# Fitting a helical minibinder to an archaeal pyruvate synthase

This site poses a problem of mixed chemistry: aromatic and aliphatic side chains lie exposed along strands and loops, with acidic and basic groups close around them. A binder has to cover the greasy parts without stranding a charge. The target is pyruvate synthase from Candidatus Woesearchaeota archaeon, possibly a single domain of it, and the binder is a 71-residue minibinder. Every structure and binding effect described here is inferred by computation, not observed.

Target sequence: MFKLIVKGLGGQGAKTAIEILAVAANYEDKYFLAYPEFGPERTGTPISAFFKMDDSLIRDRSPIKMADCILVLSERIERIDSELKKGGVLILNSKKKHEKYFSVDADKISLENGSNKNNMFMLGILINKTKILKKESLVKAIKEKTKPEFLNLNLKCFEAGYKYEESN

Starting binder: HLLEELEILIEYLKKNGAKNPEEVYQEFLKLLSEAEDPEEWKKFNRIFQRVFFRIMREEDEEEEEEDEEDQ

The predicted pose of the binder on its target:
Amino acid sequence: MFKLIVKGLGGQGAKTAIEILAVAANYEDKYFLAYPEFGPERTGTPISAFFKMDDSLIRDRSPIKMADCILVLSERIERIDSELKKGGVLILNSKKKHEKYFSVDADKISLENGSNKNNMFMLGILINKTKILKKESLVKAIKEKTKPEFLNLNLKCFEAGYKYEESN
Amino acid sequence: HLLEELEILIEYLKKNGAKNPEEVYQEFLKLLSEAEDPEEWKKFNRIFQRVFFRIMREEDEEEEEEDEEDQ
Repeated sequence: MFKLIVKGLGGQGAKTAIEILAVAANYEDKYFLAYPEFGPERTGTPISAFFKMDDSLIRDRSPIKMADCILVLSERIERIDSELKKGGVLILNSKKKHEKYFSVDADKISLENGSNKNNMFMLGILINKTKILKKESLVKAIKEKTKPEFLNLNLKCFEAGYKYEESN
Repeated sequence: HLLEELEILIEYLKKNGAKNPEEVYQEFLKLLSEAEDPEEWKKFNRIFQRVFFRIMREEDEEEEEEDEEDQ
């Protein structure tokens, strides 16, 4: 089973990222559970979204306590690794290099591609690093779930994240 | 008969909106755990997830509009 938590501030599209993963998992005929953290969401407040995927039926309904991956859309979020399993991957939007985490200035790169949201870029990095789903399934999912006026932008940002190479 | 129960849950969600989204999701998980056939499990999950996320998106859009008005 693969367990993912997406952590972001309200309005950064953490729920959208999980929804796209769910659609992509369905295209690959995977078993998945996807749900947001429940409660009022306000712009600028920390929120989480949760994703489980497996090749067999998922009967575990418990909260994710040992995630394989945590995707963090904002460096303003504190205590970001409390649910990370030993040897798990944390992907962080940050200008600073971090010893324990895969960090990238996702805001800068997303803006260079024309977006003020980093969620599609960060999703691209996630898929390239984890290989949990095929790039083609993500492209199909983005096409299905993106409003027409944002489709080319979201695909461009996703591709940039998928192709992103950490030098050094 | 699981399909009938799923239809009732979906109708409840549409009628009440996402007033109790956690309760609705937990009831869905309960129904899903009763599916014995893998294809039935996937079908129910796909149908529910599409409706659930659509309704949750509509509520997010309303909240974002309210926050923008405060600015």

The binder initially meets the target through its second and third helices. Each mutant is built on the incumbent, the best design so far, and compared with it. Edits always refer to binder residues.

## Mutant 1: E22V, F53M, D60Q

If E22V, F53M and D60Q are made, predicted binding is poorer. In the incumbent, E22 on helix 2 rests against target F38. On helix 3, F53 covers target E19 and A34, and D60 pairs with target K15. The mutant gives up an aromatic ring and a salt bridge together, but it cannot be placed reliably on the target, so we cannot say which edit matters. The starting design stays.

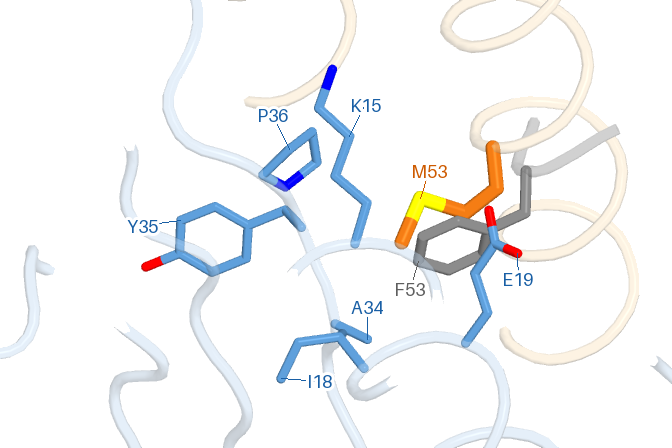
F53M near target E19, A34 and P36, with the old side chain gray, the new one orange and target residues blue. Here and below, any dashes link polar atoms that lie close in one sampled model; the description keeps to bonds found in a majority of the models.

## Mutant 2: S33D, A35I, Q49T

Given S33D, A35I and Q49T, the model expects improved binding. On helix 2, S33 makes a backbone hydrogen bond with target R59, whereas D33 forms a salt bridge with target R61. Loop residue 35 loses its faint touch on target R59. On helix 3, T49 still meets target F32 but gives up glutamine's hydrogen bond to the target A34 backbone. An acid beside two arginines is an appealing explanation, though it is not isolated. All three edits carry forward.

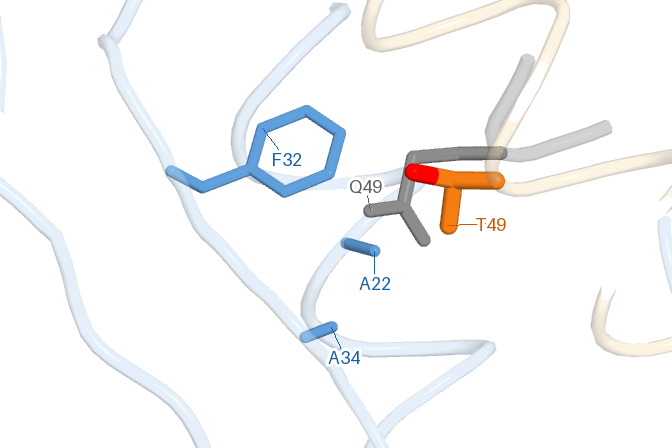
Q49T beside target A22, F32 and A34.

## Mutant 3: E22H, E63K

The binder receives E22H and E63K, and the predicted outcome is essentially no change. Histidine leans on target F38 as glutamate did. Residue 63, far along helix 3, only grazes target E41 with either charge, so the reversal earns no salt bridge. The pose shifts, binder F52 leaves target P36, and the incumbent is retained.

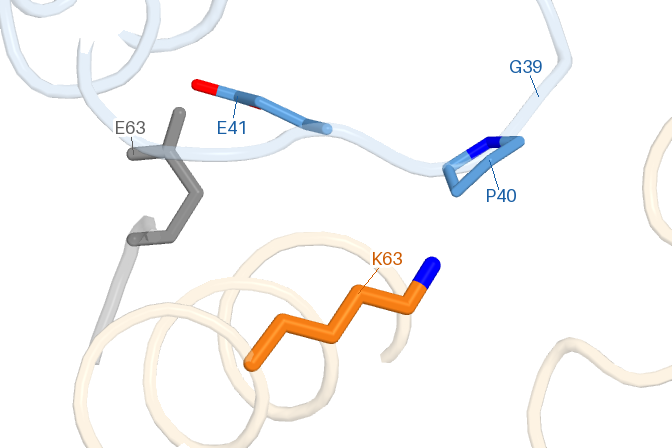
E63K near target G39, P40 and E41, with the old binder laid onto the new pose.

## Mutant 4: E22L, R57Y

With E22L and R57Y, binding is likely to be far poorer. The incumbent's E22 lies against target F38, while its R57, on helix 3, pairs with target E19 close to the like charge of target K145. Tyrosine cannot make that ion pair, but the model finds no trustworthy pose from which to judge either replacement. Both edits are dropped.

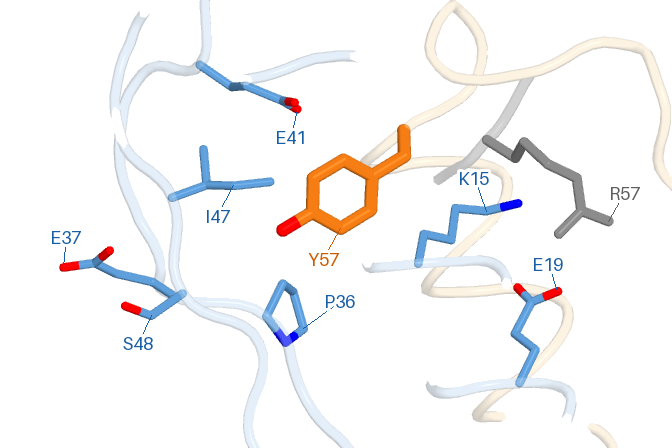
R57Y with target residues including K15, E19, P36 and I47.

## Mutant 5: M56V, E65S, D70W

Given M56V, E65S and D70W, all on helix 3, expected binding is about the same. V56 skims target K15 and P36, little more than methionine did at P36. S65 loses a marginal contact with target T43, and W70 does not keep aspartate's contact with target F150. In the shifted pose, binder D60 settles against target K15. A large hydrophobe apparently offers little without a partner, and the incumbent stays.

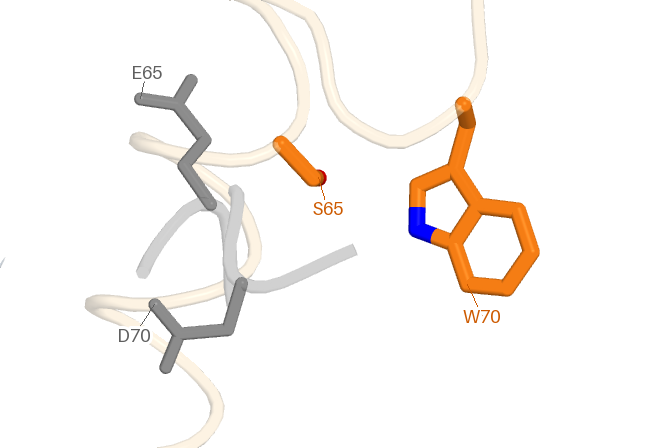
D70W and E65S, with the old binder laid onto the new pose and no target residue close enough to draw.

## Mutant 6: R57K

A single edit is made, R57K, and predicted binding hardly changes. Arginine's salt bridge to target E19 dwindles to a glancing contact, but the close approach to target K145 also disappears. The lost attraction and relieved repulsion may cancel; either way, this bridge looks dispensable. R57 is kept.

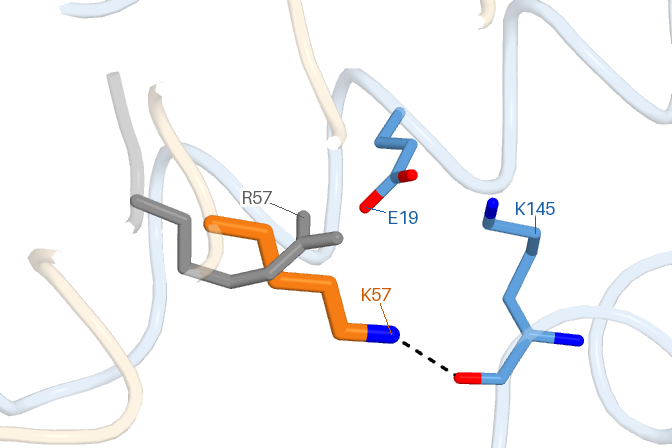
R57K with target E19 and K145.

## Mutant 7: E22M, D33Y

If E22M and D33Y are made, predicted binding is comparable. Methionine takes over the contact with target F38. Y33 surrenders the salt bridge to target R61, but lies against target L57 and R61 and hydrogen-bonds to the target I58 backbone. Ring packing with a polar tip seems a fair substitute for an ion pair here. Neither edit is adopted.

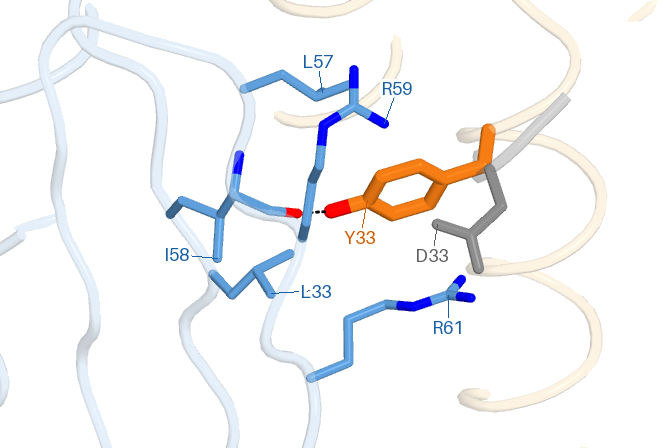
D33Y among target L33, L57, I58, R59 and R61.

## Mutant 8: H1G, E59H

Given H1G and E59H, the model expects improved binding. Neither the N-terminal residue nor position 59 on helix 3 holds a steady contact with the target, before or after. The pose shifts and binder W41 gains contact with target I58, so the benefit is presumably indirect; the edited residues' contacts do not explain it. This mutant becomes the incumbent.

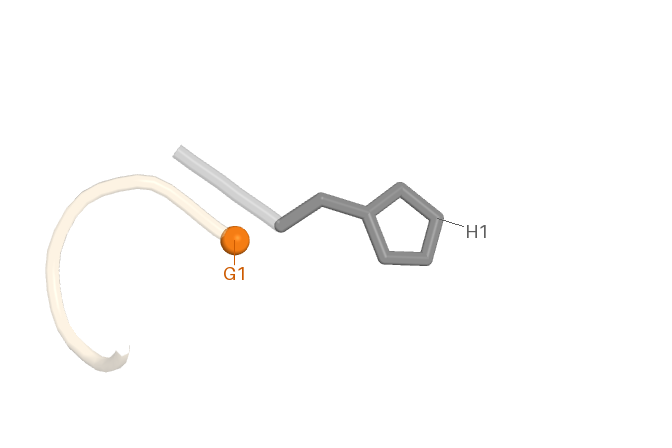
H1G, with no target residue close enough to draw.

## Mutant 9: P38M, E39A, T49V

Helix 3 receives P38M, E39A and T49V, and the predicted outcome is a decline. Locally things look reasonable. M38 extends proline's contact with target Y31 to target D29 and adds a backbone hydrogen bond with Y31, A39 removes an acid near D29, and V49 still meets target F32. But the pose moves, and binder W41 abandons target L33, L57 and I58 for F32 and the K30 backbone. Losing that aliphatic seat may outweigh the gains. The edits are discarded.

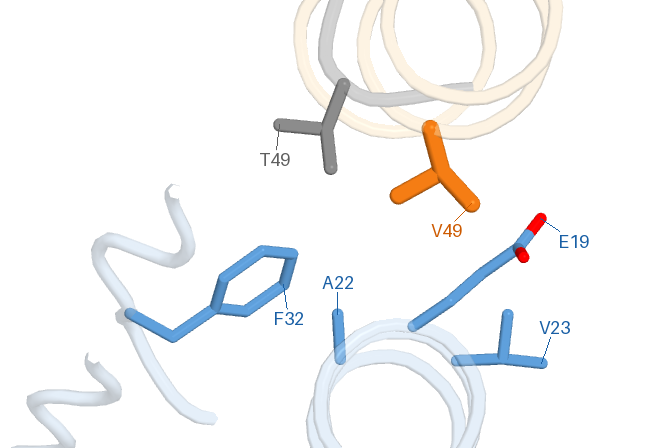
T49V near target E19, A22, V23 and F32.

## Mutant 10: E22I, D33S

With E22I and D33S, binding is likely to be poorer. I22 still touches target F38, but its neighbour P21 no longer does, and binder N45 slips off target F32. S33 trades the salt bridge with target R61 for its original backbone hydrogen bond with target R59. Unlike tyrosine, serine offers no packing in compensation, which could explain the decline, though I22 may contribute. The incumbent stands.

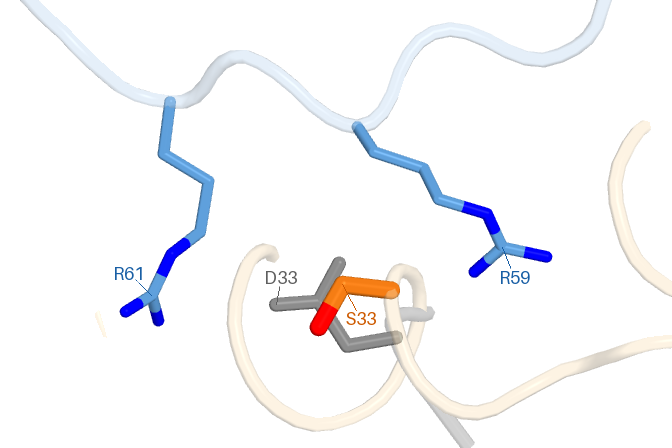
D33S beside target R59 and R61.

## Mutant 11: R57Y

Given R57Y alone, expected binding is greatly diminished. The side chain leaves target E19 and lies against target P36 and I47, and the pose shifts. Binder R46 and F53 find new partners, but at the other end of helix 3, P38 loses target Y31 and W41 loses target I58. Since lysine lost the same salt bridge harmlessly, the likelier culprit is the bulky ring drawing the helix out of position. This edit could also account for mutant 4. R57 remains.

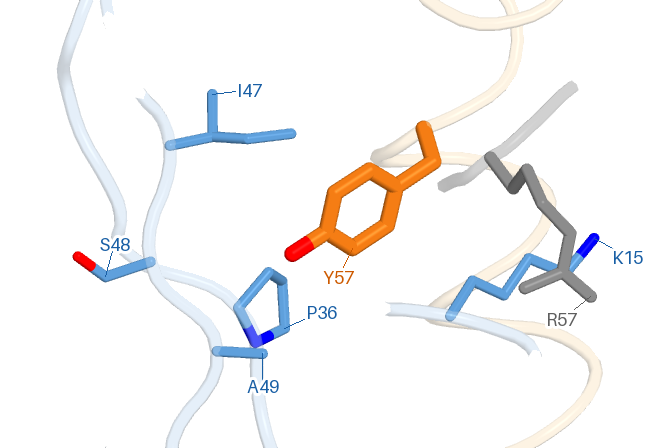
R57Y near target K15, P36 and I47, with the old binder laid onto the new pose.

## Mutant 12: D60K, E64D

The edits D60K and E64D are made on helix 3, with no real change in predicted binding. D60 sits between an attraction to target K15 and a repulsion from target E41; lysine gives up both and rests against E41. D64 loses a slight contact with target T43, and the pose shifts. With both charges nearby, this patch seems to have no strong preference. The incumbent is unchanged.

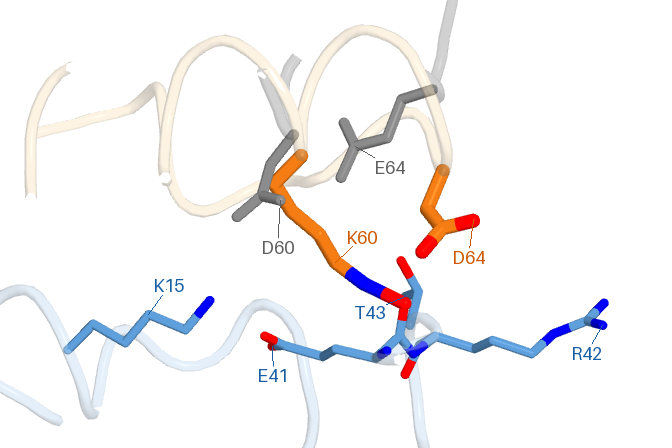
D60K and E64D near target K15, E41, R42 and T43.

## Mutant 13: L32V, K42Q, F52Y

If L32V, K42Q and F52Y are made, binding is likely to be far poorer. On helix 2, V32 loses leucine's light contacts with target L33 and R61. On helix 3, Q42 stays against target D29 and Y31, exchanging the D29 salt bridge for hydrogen bonds to the target backbone. Y52 keeps target F38 and adds P36. These contacts hardly explain so large a fall; a hydroxyl in a nonpolar spot or a β-branched residue in a helix might. None is kept.

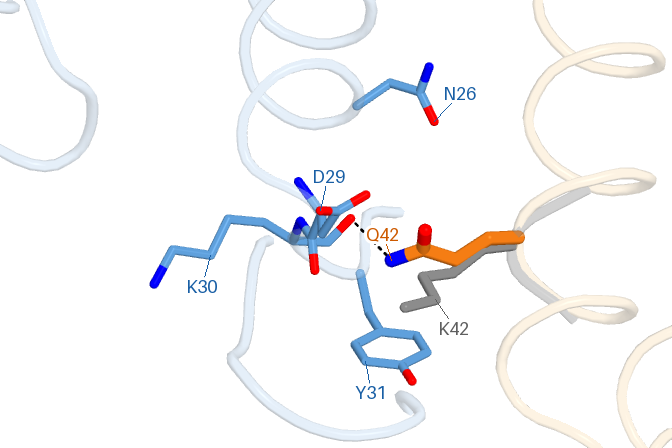
K42Q beside target N26, D29, K30 and Y31.

## Mutant 14: L2Y, E36D, K42L

Given L2Y, E36D and K42L, the model expects essentially unaltered binding. Position 2, on helix 1, stays clear of the target. In the loop, E36 only brushes target L57, while D36 pairs with target R59. L42 preserves the packing against target D29 and Y31 without the salt bridge. The new ion pair may offset the lost one, but a charge at 42 does not appear obligatory. The incumbent stays.

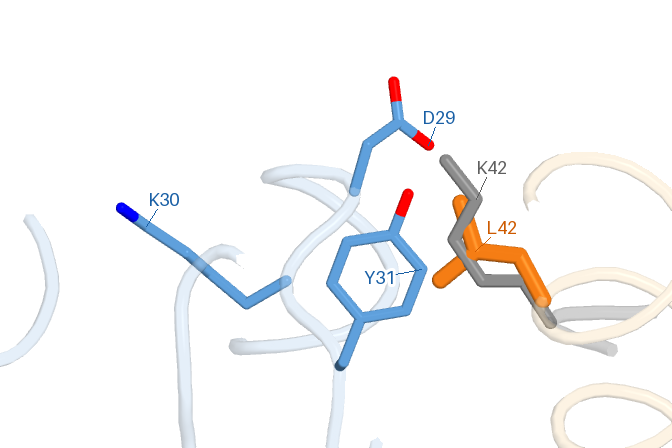
K42L beside target D29, K30 and Y31.

## Mutant 15: E36R

The loop receives E36R, and the predicted outcome is little or no change. Glutamate's marginal contact with target L57 goes, and arginine finds no steady partner. It can presumably point into solvent, avoiding the target's nearby arginines. E36 is retained.

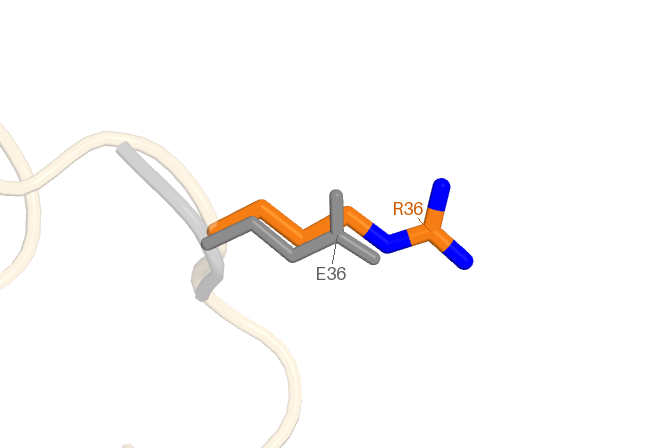
E36R, with no target residue close enough to draw.

## Mutant 16: P38G, R46Y, M56I

With P38G, R46Y and M56I on helix 3, predicted binding is better. R46 rests only on target N26, whereas Y46 spreads across target V23, N26 and F32, a largely nonpolar patch well suited to a ring. I56 turns a glancing contact with target P36 into proper packing. G38 loosens the contact with target Y31, and binder N45 loses its packing against F32. Added nonpolar burial is a plausible cause, though no edit can be credited alone. All three enter the incumbent.

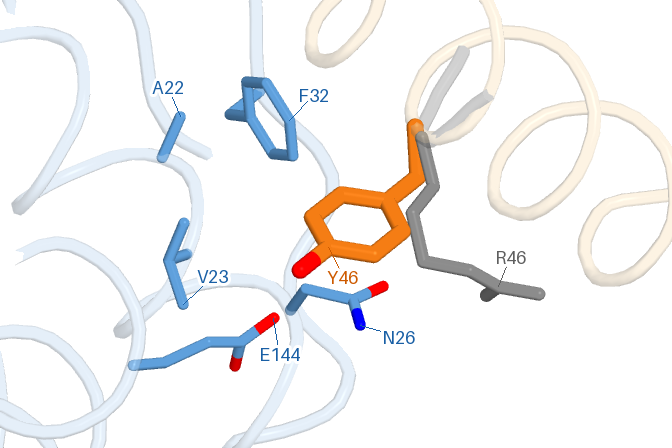
R46Y among target A22, V23, N26, F32 and E144.

## Mutant 17: L29K, F53R, I56V

Given L29K, F53R and I56V, expected binding is diminished. K29 on helix 2 still lies against target R61, now bringing a positive charge, and V56 still reaches target P36. F53 covers target E19, A34, Y35 and P36; arginine keeps only E19 of these, forming a salt bridge there and a hydrogen bond to target T16. Binder R57 meanwhile loses its own bridge to E19. I suspect that reshuffling an ion pair does not repay the lost aromatic packing. The edits are dropped.

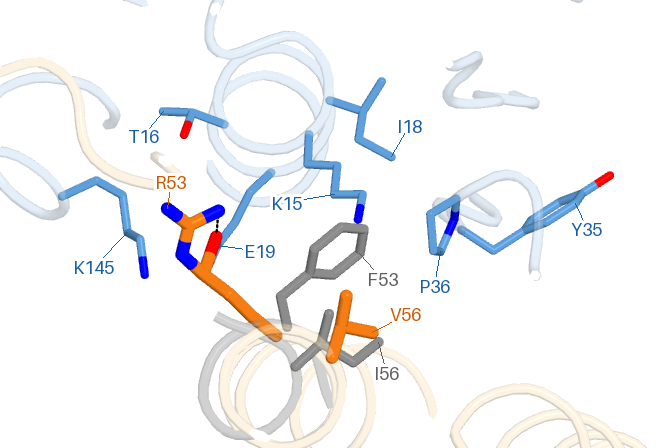
F53R and I56V near target K15, T16, E19, Y35 and P36.

## Mutant 18: P21L

One edit is made on helix 2, P21L, and the predicted outcome is an improvement. Both residues contact target F38, but leucine may fit the ring better, and it frees the backbone from proline's constraint. Elsewhere, binder F52 replaces F53 against target P36, and K42 gains a hydrogen bond to the target D29 backbone. The gain belongs to this edit, even if its mechanism is an inference. L21 carries forward.

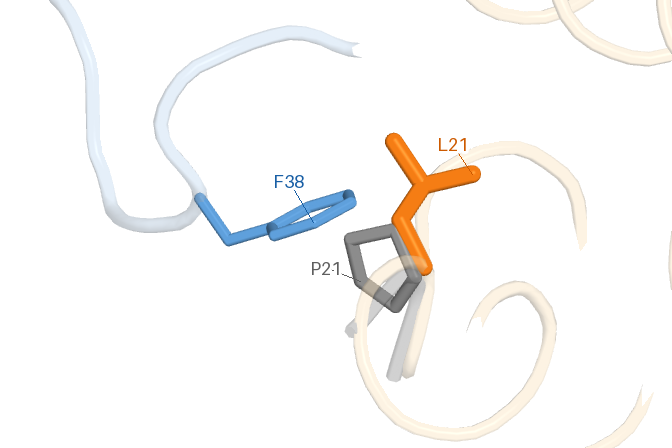
P21L beside target F38.

## Mutant 19: W41Y, N45K, E61R

If W41Y, N45K and E61R are made on helix 3, predicted binding is far poorer. W41 spans target Y31, L33, L57 and I58; the smaller tyrosine packs only against Y31 and L57, with a hydrogen bond to the I58 backbone. K45 moves asparagine's hydrogen bond from the target F32 backbone to that of K30, and takes up contact with F32 as binder Y46 loses it. R61 turns a salt bridge with target K147 into a like-charge encounter. Any of these could hurt, and the incumbent stands.

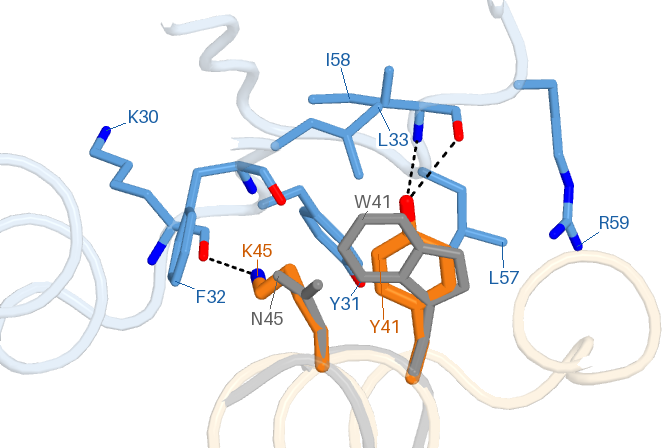
W41Y and N45K among target Y31, F32, L33, L57 and I58.

## The resulting design

The best design is mutant 18, which carries H1G, P21L, S33D, A35I, P38G, R46Y, Q49T, M56I and E59H. Its interface is modelled with confidence, and its predicted binding is far better than that of the start.

Final binder: GLLEELEILIEYLKKNGAKNLEEVYQEFLKLLDEIEDGEEWKKFNYIFTRVFFRIIREHDEEEEEEDEEDQ

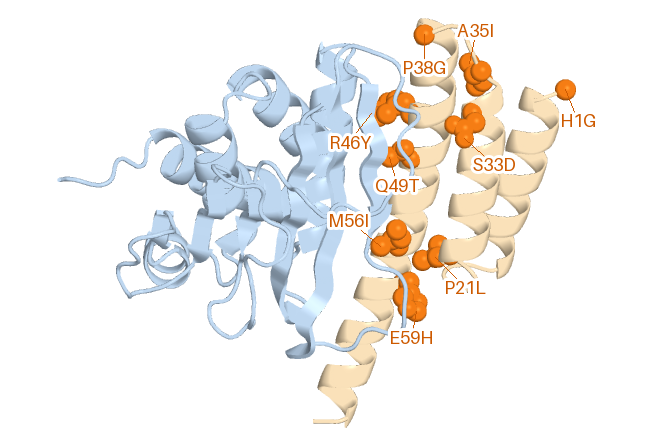
The final complex, with the target pale blue, the binder pale orange and side chains that differ from the start as orange spheres.

## What this target wants

The predictions favor a broad nonpolar face along helix 3. Tryptophan at 41 spans target Y31, L33, L57 and I58; tyrosine at 46 covers target V23, N26 and F32; and F52, F53 and I56 cover the stretch around target A34, P36 and F38. Helix 2 meets target F38 through Y25 and residues 21 and 22, with leucine preferred over proline at 21. Most of these preferences rest on grouped edits or retained contacts, so they remain provisional.

Among polar positions, the models favor aspartate at 33 beside target R59 and R61, with tyrosine a workable alternative. They retain N45 against the target F32 backbone and an acid at 61 facing target K147. Charge seems more negotiable at 36, 42, 60 and 63, and position 57 accepts arginine or lysine.

The clearest thing to avoid is tyrosine at 57. Replacing W41 or F53, or putting valine, leucine or isoleucine at 22, also accompanied poorer predicted binding, though always alongside other edits. Above all, the predictions favor keeping the aromatic side chains seated over gaining a local contact that displaces them.